Researcher: The target is a phage tail protein from Paenibacillus, possibly a single domain of it: MTEQPRHRLLVKHVTGRVLLDTGKTGESFTIHDGNGDTRLGEGEGSWKIRVTGVPTAVATEIIRLRDELNLFHFIEQPDAEPPVRKWWMYGKRRHPEIMENASAAELQITVDARAAYSNDAV

The starting binder is a nanobody, numbered sequentially along its chain: QVQLVESGGGLVQAGGSLRLSCAASRSFSYIDLIGWYRQAPGKQRELVADISSGGSTDYADSVKGRFTIARDNAKNTAYLQMNSLKPEDTAVYYCNALYFDDEPGRLWGQGTQVTVSS

Predicted starting complex, target first:
């Protein structure tokens, strides 16, 4: 039997500095298209990312830097080819929209595009 | 790493013109959108104009008819022609591009000051 793929969300500053890496710090997240469907495709649309367990300081920094973010979604399955599938999630003509629910330690991030890419970096 | 280098800013009297340039260190064939945002003191950064790889343009309402964006793919450079400048156009102008290669990302230039005096 194949192992379940691991989903990882990275929120980076445009300089490359990592602001959040759920693969290292363990936050849960979901990604939905504009219809609420969790089927993971690509293209222009309304893509909603809901992240829970975000420390207050991290959420504050992400919100402060919202105009300068790059967001990536990885699906890691070591026995697959390729072993890591990668997507860039971005606002094409708008910056990501970010809503915070601080009492729930939650960020909701909305972007309008999702594009597959590949490289050898892990 | 792709770099965006901006030039062409400065001080100009109201009614005057400036042309901003944004040069990329790599081929424009990997750039989907390129354009400018601007930020005045105490305000949020706003889109001014952009142009897609296919030539489709978008302009902020406040600059339509006065500003023209163009891209020269052979020179890996975008240009923003700013005519009929107003004091309200005073801001730092930031080149911005959506770069789609094996390391995709939104990229920003260093910013160039445009000051329009009355």
């Amino acid at each position: 039997m194949t192992e379940q793929p691991r989903h990882r969300l990275l929120v980076k500053h445009v300089t490359g500095r990592v602001l959040l890496d759920t693969g290292k710090t363990g936050e849960s997240f979901t990604i939905h298209d504009g219809n609420g469907d969790t089927r993971l495709g690509e293209g222009e649309g309304s893509w909603k990312i809901r992240v829970t367990g975000v420390p207050t300081a991290v959420a504050t920094e992400i919100i402060r830097l919202r105009d300068e973010l790059n967001l990536f979604h990885f699906i890691e399955q070591p026995d697959a080819e390729p072993p890591v599938r990668k997507w860039w999630m971005y606002g094409k003509r708008r910056h990501p929209e970010i809503m915070e629910n601080a009492s729930a330690a939650e960020l909701q991030i909305t972007v309008d595009a999702r594009a597959a890419y590949s490289n050898d970096a892990v | 790493q792709v770099q965006l280098v901006e030039s062409g800013g400065g001080l100009v009297q109201a009614g005057g013109s400036l042309r901003l340039s944004c040069a990329a260190s790599r081929s424009f064939s990997y750039i989907d959108l390129i354009g400018w945002y601007r930020q005045a003191p105490g305000k949020q950064r706003e889109l001014v104009a952009d142009i897609s790889s296919g030539g489709s343009t978008d302009y902020a309402d406040s600059v339509k008819g006065r500003f023209t964006i163009a891209r020269d793919n052979a020179k890996n450079t975008a240009y923003l022609q700013m005519n009929s400048l107003k004091p309200e156009d005073t801001a730092v102008y930031y080149c911005n591009a959506l770069y789609f290669d094996d390391e995709p990302g939104r990229l920003w230039g260093q910013g160039t000051q445009v000051t329009v005096s009355s």

How does it sit?

Modeller: Every structure and outcome here is a computed prediction, not a measurement. The binder leans mostly on CDR3. Its L98 rests on target W88, and its P104 lies against target F72, W88 and Y117. Binder D102 and R106 make backbone hydrogen bonds to target N119 and N70, respectively, while framework W108 meets target H95.

Researcher: Binder G105 only grazes target N70 and W88. How does G105D fare against the starting design?

Modeller: It fares far worse in the prediction, with no reliable pose. An acid beside the target's W88 ring may lose water without finding a partner, though that is an inference.

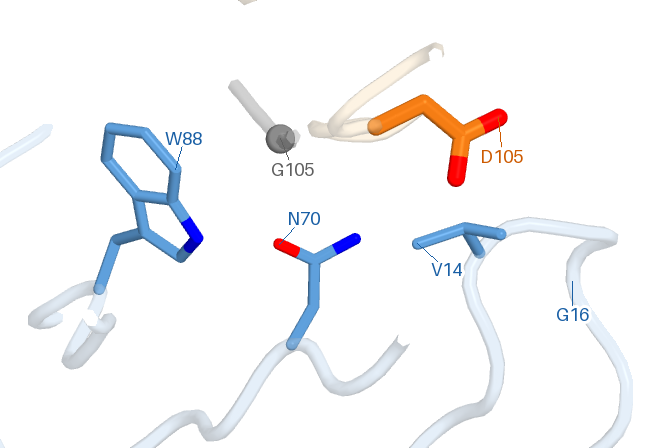
G105D near target N70 and W88, with the old side chain gray, the new one orange and target residues blue. In every panel, a dashed line is a polar contact in that particular model; the discussion ignores those that don't recur across predictions.

Researcher: Binder L98 rests on target W88. Does the nanobody bind better with L98Y?

Modeller: No, predicted binding is far worse, and the mutant cannot be placed with confidence. The larger, stiffer ring probably doesn't fit where leucine does. L98 stays.

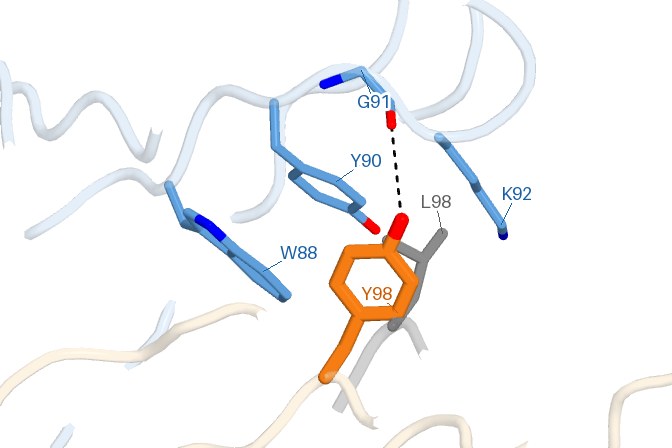
L98Y beside target W88, Y90 and K92.

Researcher: Binder R106 has a backbone hydrogen bond to target N70. Does R106Y weaken or strengthen binding?

Modeller: It greatly strengthens predicted binding, and this mutant becomes the incumbent, the design that further mutations build on. Y106 keeps the N70 bond, nestles against target W88, Y90, H95 and P96, and hydrogen-bonds to the backbone of target G91. Binder D58 also gains a salt bridge with target R93. Tyrosine likely suits this patch by offering both a flat face to the surrounding rings and a polar tip.

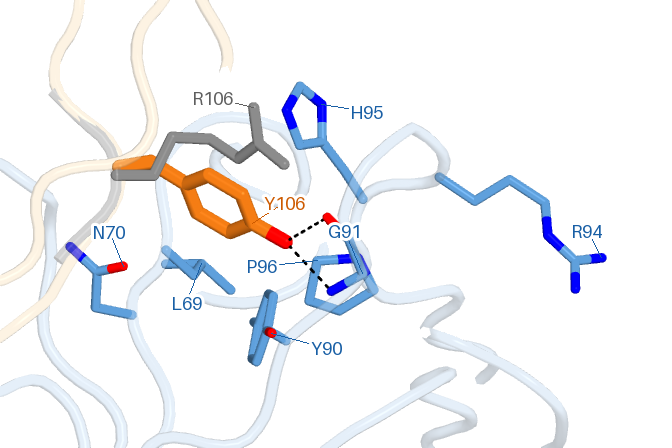
R106Y among target N70, Y90, G91, H95 and P96.

Researcher: With binder Y106 lying against those target rings, does Y106S help or hurt?

Modeller: It hurts badly in the model. Serine retains only the backbone bond to target N70, and the pose shifts. Binder D32 loses a salt bridge to target K92, and binder L33 leaves target K92 and R93. Serine seems too small to hold the loop in place.

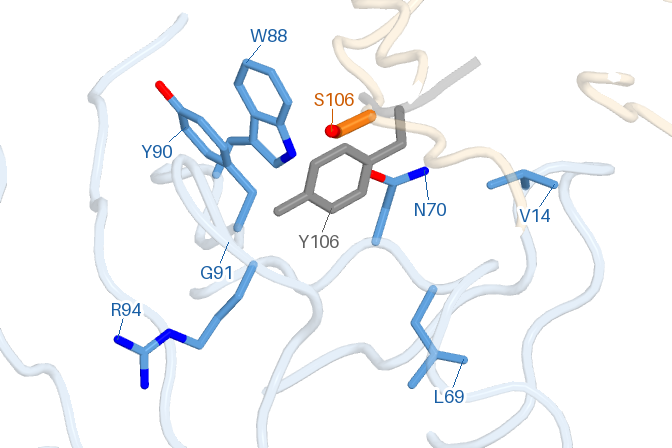
Y106S with target N70, W88, Y90 and G91.

Researcher: Binder N96 brushes target H95, and binder F100 leans on target W88. Should I prioritize N96L/F100W?

Modeller: No, predicted binding falls steeply. L96 has no lasting contact, and W100 lies against target Y117 and V122 in a shifted pose. Binder D32 loses its bridge to target K92, and binder L33 and D50 stop packing against target R93. The bulkier ring may pull the loop elsewhere, but neither mutation is isolated.

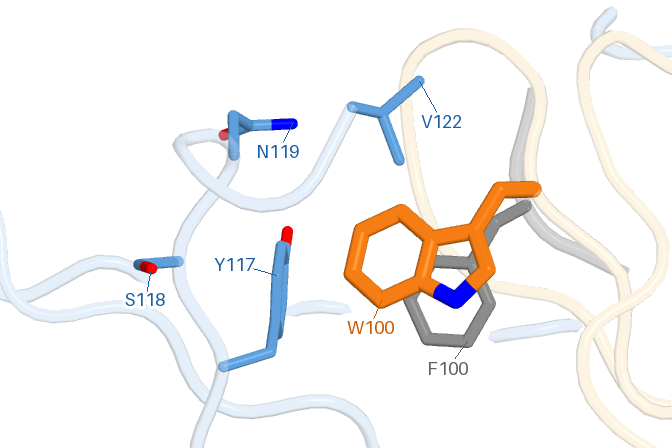
F100W near target Y117 and V122, with the old binder laid onto the new pose.

Researcher: Binder G105 still sits lightly by target N70 and W88. How does G105R compare with the incumbent?

Modeller: It is predicted to fare far worse. No dependable pose emerges, so there are no contacts to explain why arginine does poorly in this particular sequence.

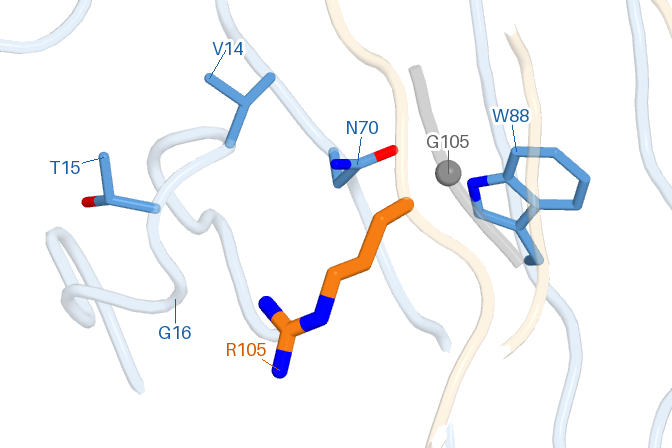
G105R near target V14, N70 and W88.

Researcher: Binder D101 has no consistent contact with the target. Is binding better with D101E?

Modeller: Yes, it is predicted to be better, and the incumbent now carries D101E/R106Y. E101 has no consistent contact either, and binder D102 loses its backbone bond to target N119. The contacts don't explain the gain.

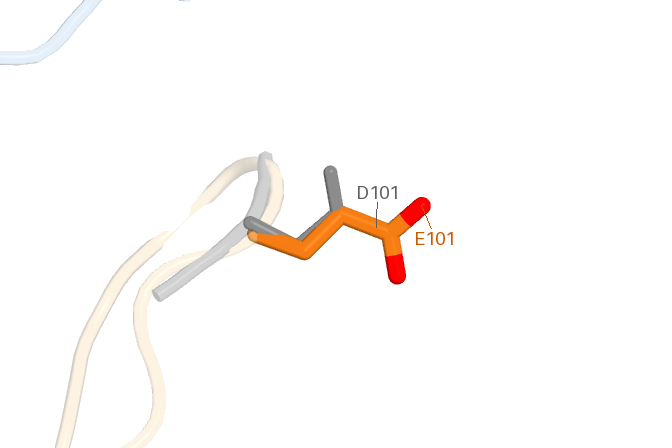
D101E, with no target residue close enough to draw.

Researcher: Binder Y99 skims target W88, while binder Y106 meets target N70, G91 and the ring patch. Does Y99V/Y106R weaken or strengthen binding?

Modeller: It sharply weakens modelled binding. V99 still skims W88. R106 keeps the N70 bond and hydrogen-bonds to the target backbone at G91 and K92, but the ring packing is gone, and binder F100 loses contact with target Y90. The lost packing is a plausible cause, although Y99V may contribute.

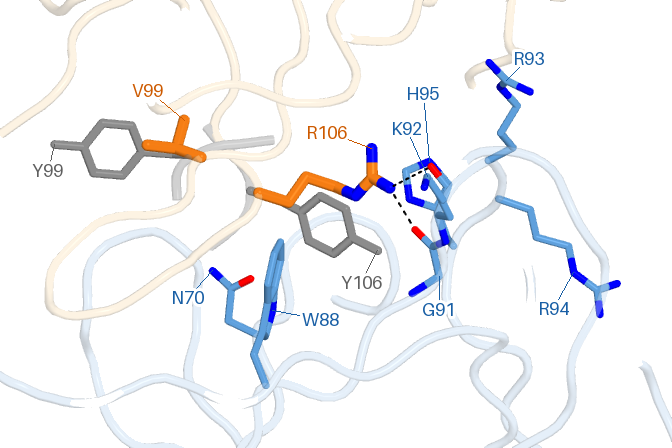
Y99V/Y106R with target N70, W88, G91 and K92.

Researcher: Take the same two binder tyrosines, one skimming target W88 and the other in the ring patch. Does Y99L/Y106F help or hurt?

Modeller: It hurts greatly in the prediction, leaving no trustworthy pose. Phenylalanine lacks the hydroxyl that presumably bonds to target G91, and Y99 may support the loop's shape. This pair can't separate those explanations.

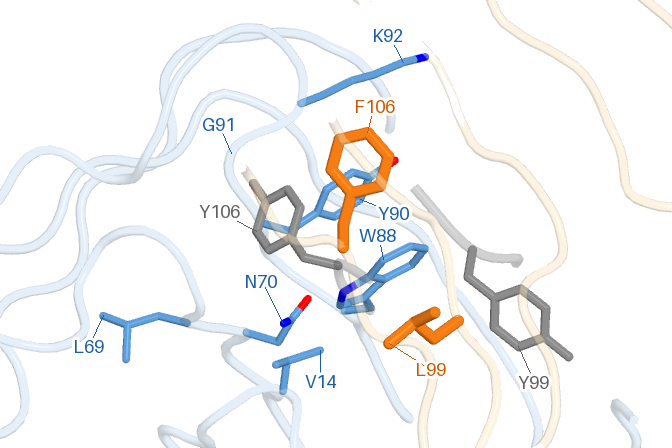
Y99L/Y106F with target N70, W88, Y90 and G91.

Researcher: Binder D58, in CDR2, lies against target R93, and binder G105 hardly reaches target N70 and W88. Should I prioritize D58K/G105R?

Modeller: Yes, predicted binding rises, and both mutations join the incumbent. K58 still lies against R93, and R105 settles onto N70. Binder Y37 gains hydrogen bonds to target H95 and the R93 backbone, and binder D102 gains one to target N119. Meanwhile, binder P104 leaves target F72, and binder W108 loses a bond to the backbone of target D67.

G105R did poorly without K58 and E101, so its effect appears to depend on context. The binder may seat a little differently, but neither new mutation can take the credit alone.

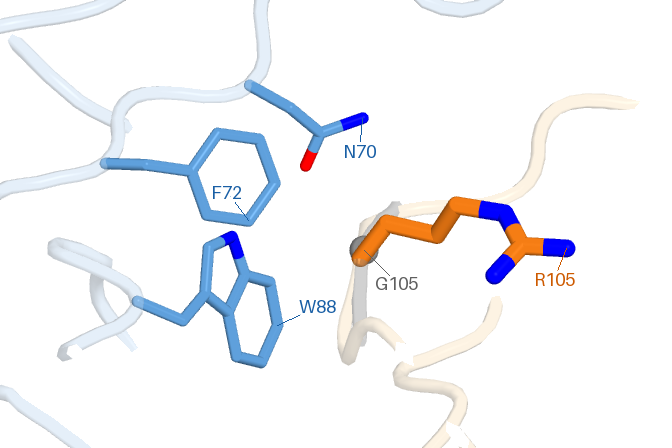
G105R beside target N70, F72 and W88.

Researcher: Binder N96 now hydrogen-bonds to target H95, and binder P104 sits against target W88 and Y117. How does N96H/P104W fare?

Modeller: Far worse than the incumbent, by prediction, with no convincing pose. Both replacements are larger and may crowd the interface, and losing proline could also loosen the loop. Either mutation might be responsible.

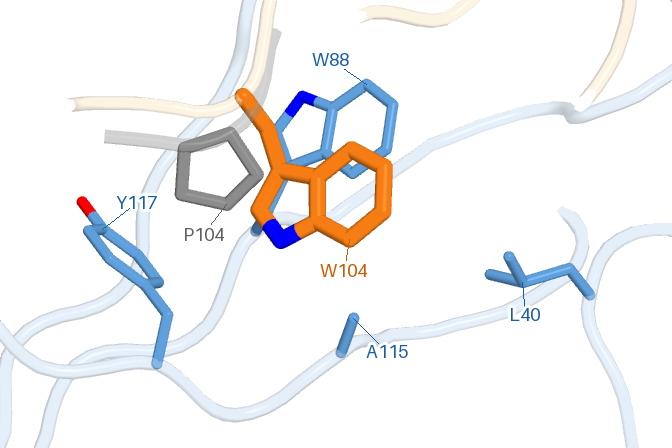
P104W near target W88, A115 and Y117.

Researcher: Binder D102 touches and hydrogen-bonds to target N119, and binder R105 rests on target N70. Is binding better with D102I/R105E?

Modeller: No, computed binding is far worse. I102 only brushes target Y117 and S118, E105 scarcely meets target N70 and W88, and binder Y37 loses its bond to target H95. Isoleucine's side chain cannot hydrogen-bond, and an acid at 105 echoes G105D, so both may cost something.

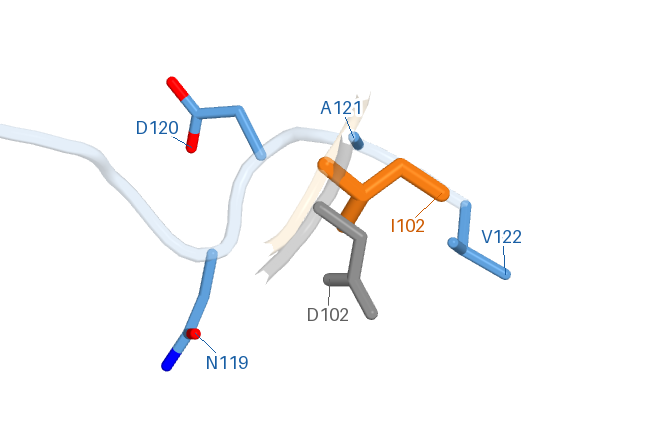
D102I near target N119, D120 and V122.

Researcher: Binder Y106 contacts target N70, W88, Y90, H95 and P96 and bonds to the G91 backbone. Does Y106R alone weaken or strengthen binding?

Modeller: It greatly weakens predicted binding. R106 makes hydrogen bonds to target N70, G91 and K92 but gives up the packing. Binder D32 loses its bridge to target K92, and binder Y37 comes away from target H95. With the mutation isolated, it appears that hydrogen bonds cannot make up for the ring.

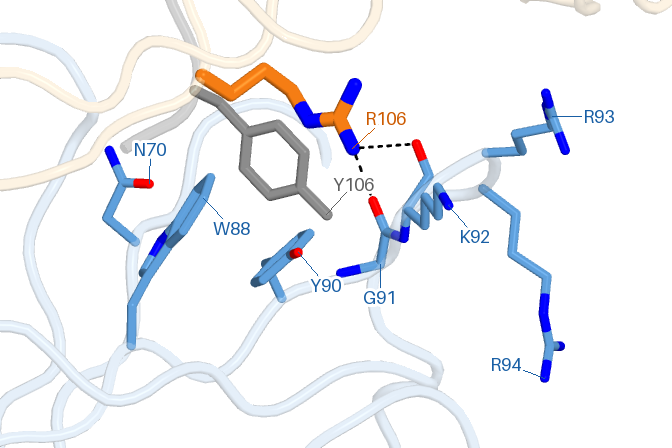
Y106R among target N70, W88, Y90, G91 and K92.

Researcher: Binder F100 presses against target W88 and Y90, and binder D102 bonds to target N119. Does F100Y/D102F help or hurt?

Modeller: It hurts severely in the model, and no pose is reliable. The pair may bury an unpartnered hydroxyl at 100 while removing a useful polar group at 102, though their shares are unknown.

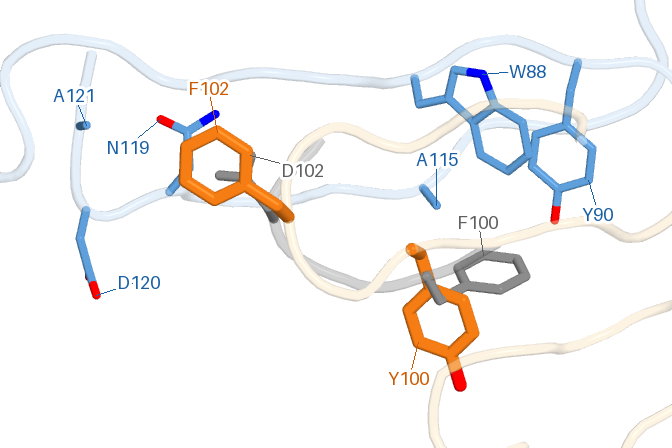
F100Y/D102F with target W88, Y90 and N119.

Researcher: Binder N96 has that hydrogen bond to target H95. Should I prioritize N96G?

Modeller: No, expected binding drops a long way, and the mutant has no clear placement. Glycine removes the side chain and adds flexibility at the base of CDR3, and either could matter.

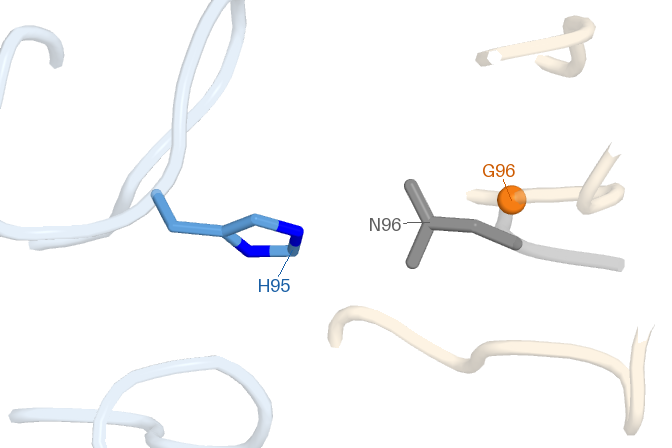
N96G beside target H95.

Researcher: Binder D102 meets target N119, and binder P104 lies on target W88 and Y117. How does D102Y/P104A fare?

Modeller: It is predicted to fare far worse, again without a credible pose. Alanine offers less surface and rigidity than proline, and tyrosine may be too bulky at 102, but the effects aren't separated.

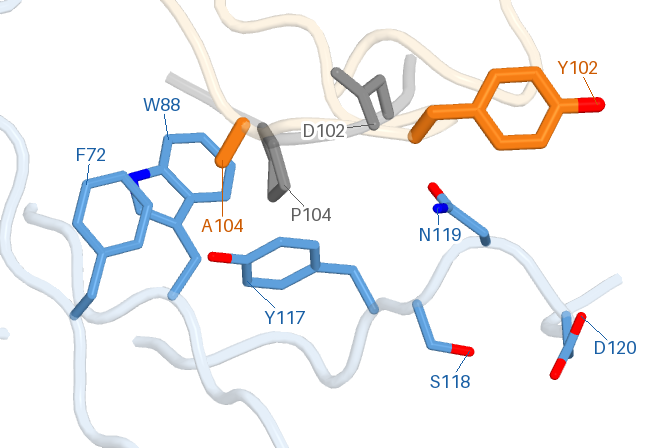
D102Y/P104A with target W88, Y117 and N119.

Researcher: Which design is best overall?

Modeller: The incumbent, D58K/D101E/G105R/R106Y. It is predicted to bind far better than the start, with a confidently modelled interface. Its sequence is: QVQLVESGGGLVQAGGSLRLSCAASRSFSYIDLIGWYRQAPGKQRELVADISSGGSTKYADSVKGRFTIARDNAKNTAYLQMNSLKPEDTAVYYCNALYFEDEPRYLWGQGTQVTVSS

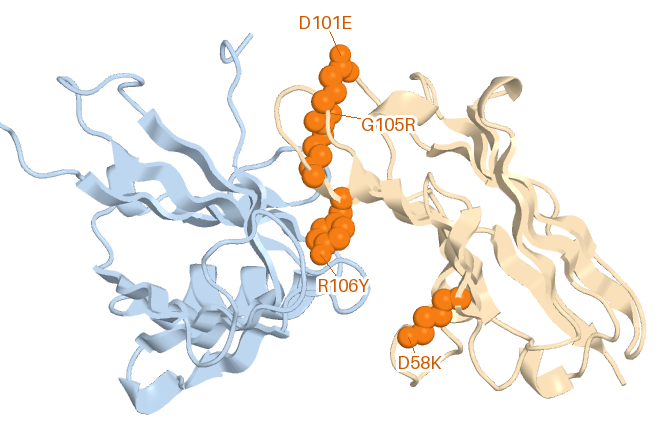
The whole final complex, with the target pale blue, the binder pale orange and side chains that differ from the start as orange spheres.

Researcher: What does this target want from a binder?

Modeller: The predictions favor a CDR3 fitted closely around target W88 and Y90. The clearest preference is tyrosine at binder 106, packing against those rings and target H95 and P96 while bonding to the G91 backbone. Binder L98, F100 and P104 supply the neighboring nonpolar surface and seem best left at their present sizes.

Around that core, they favor short polar side chains: binder N96 for target H95, and binder D102 for target N119. Binder D32, D50 and E103 pair with target K92, R93 and K12, respectively, and framework Y37 and R45 engage target H95 and E68, though no mutant probes these binder positions. Glutamate is preferred at binder 101 for unclear reasons, and binder K58 and R105 are supported only together, with E101 present.

The predictions argue against serine or arginine at binder 106, tyrosine at 98, glycine at 96 and aspartate at 105. Larger side chains at 96, 100 or 104 and hydrophobic ones at 102 also look unfavorable, though that evidence comes only from paired mutations.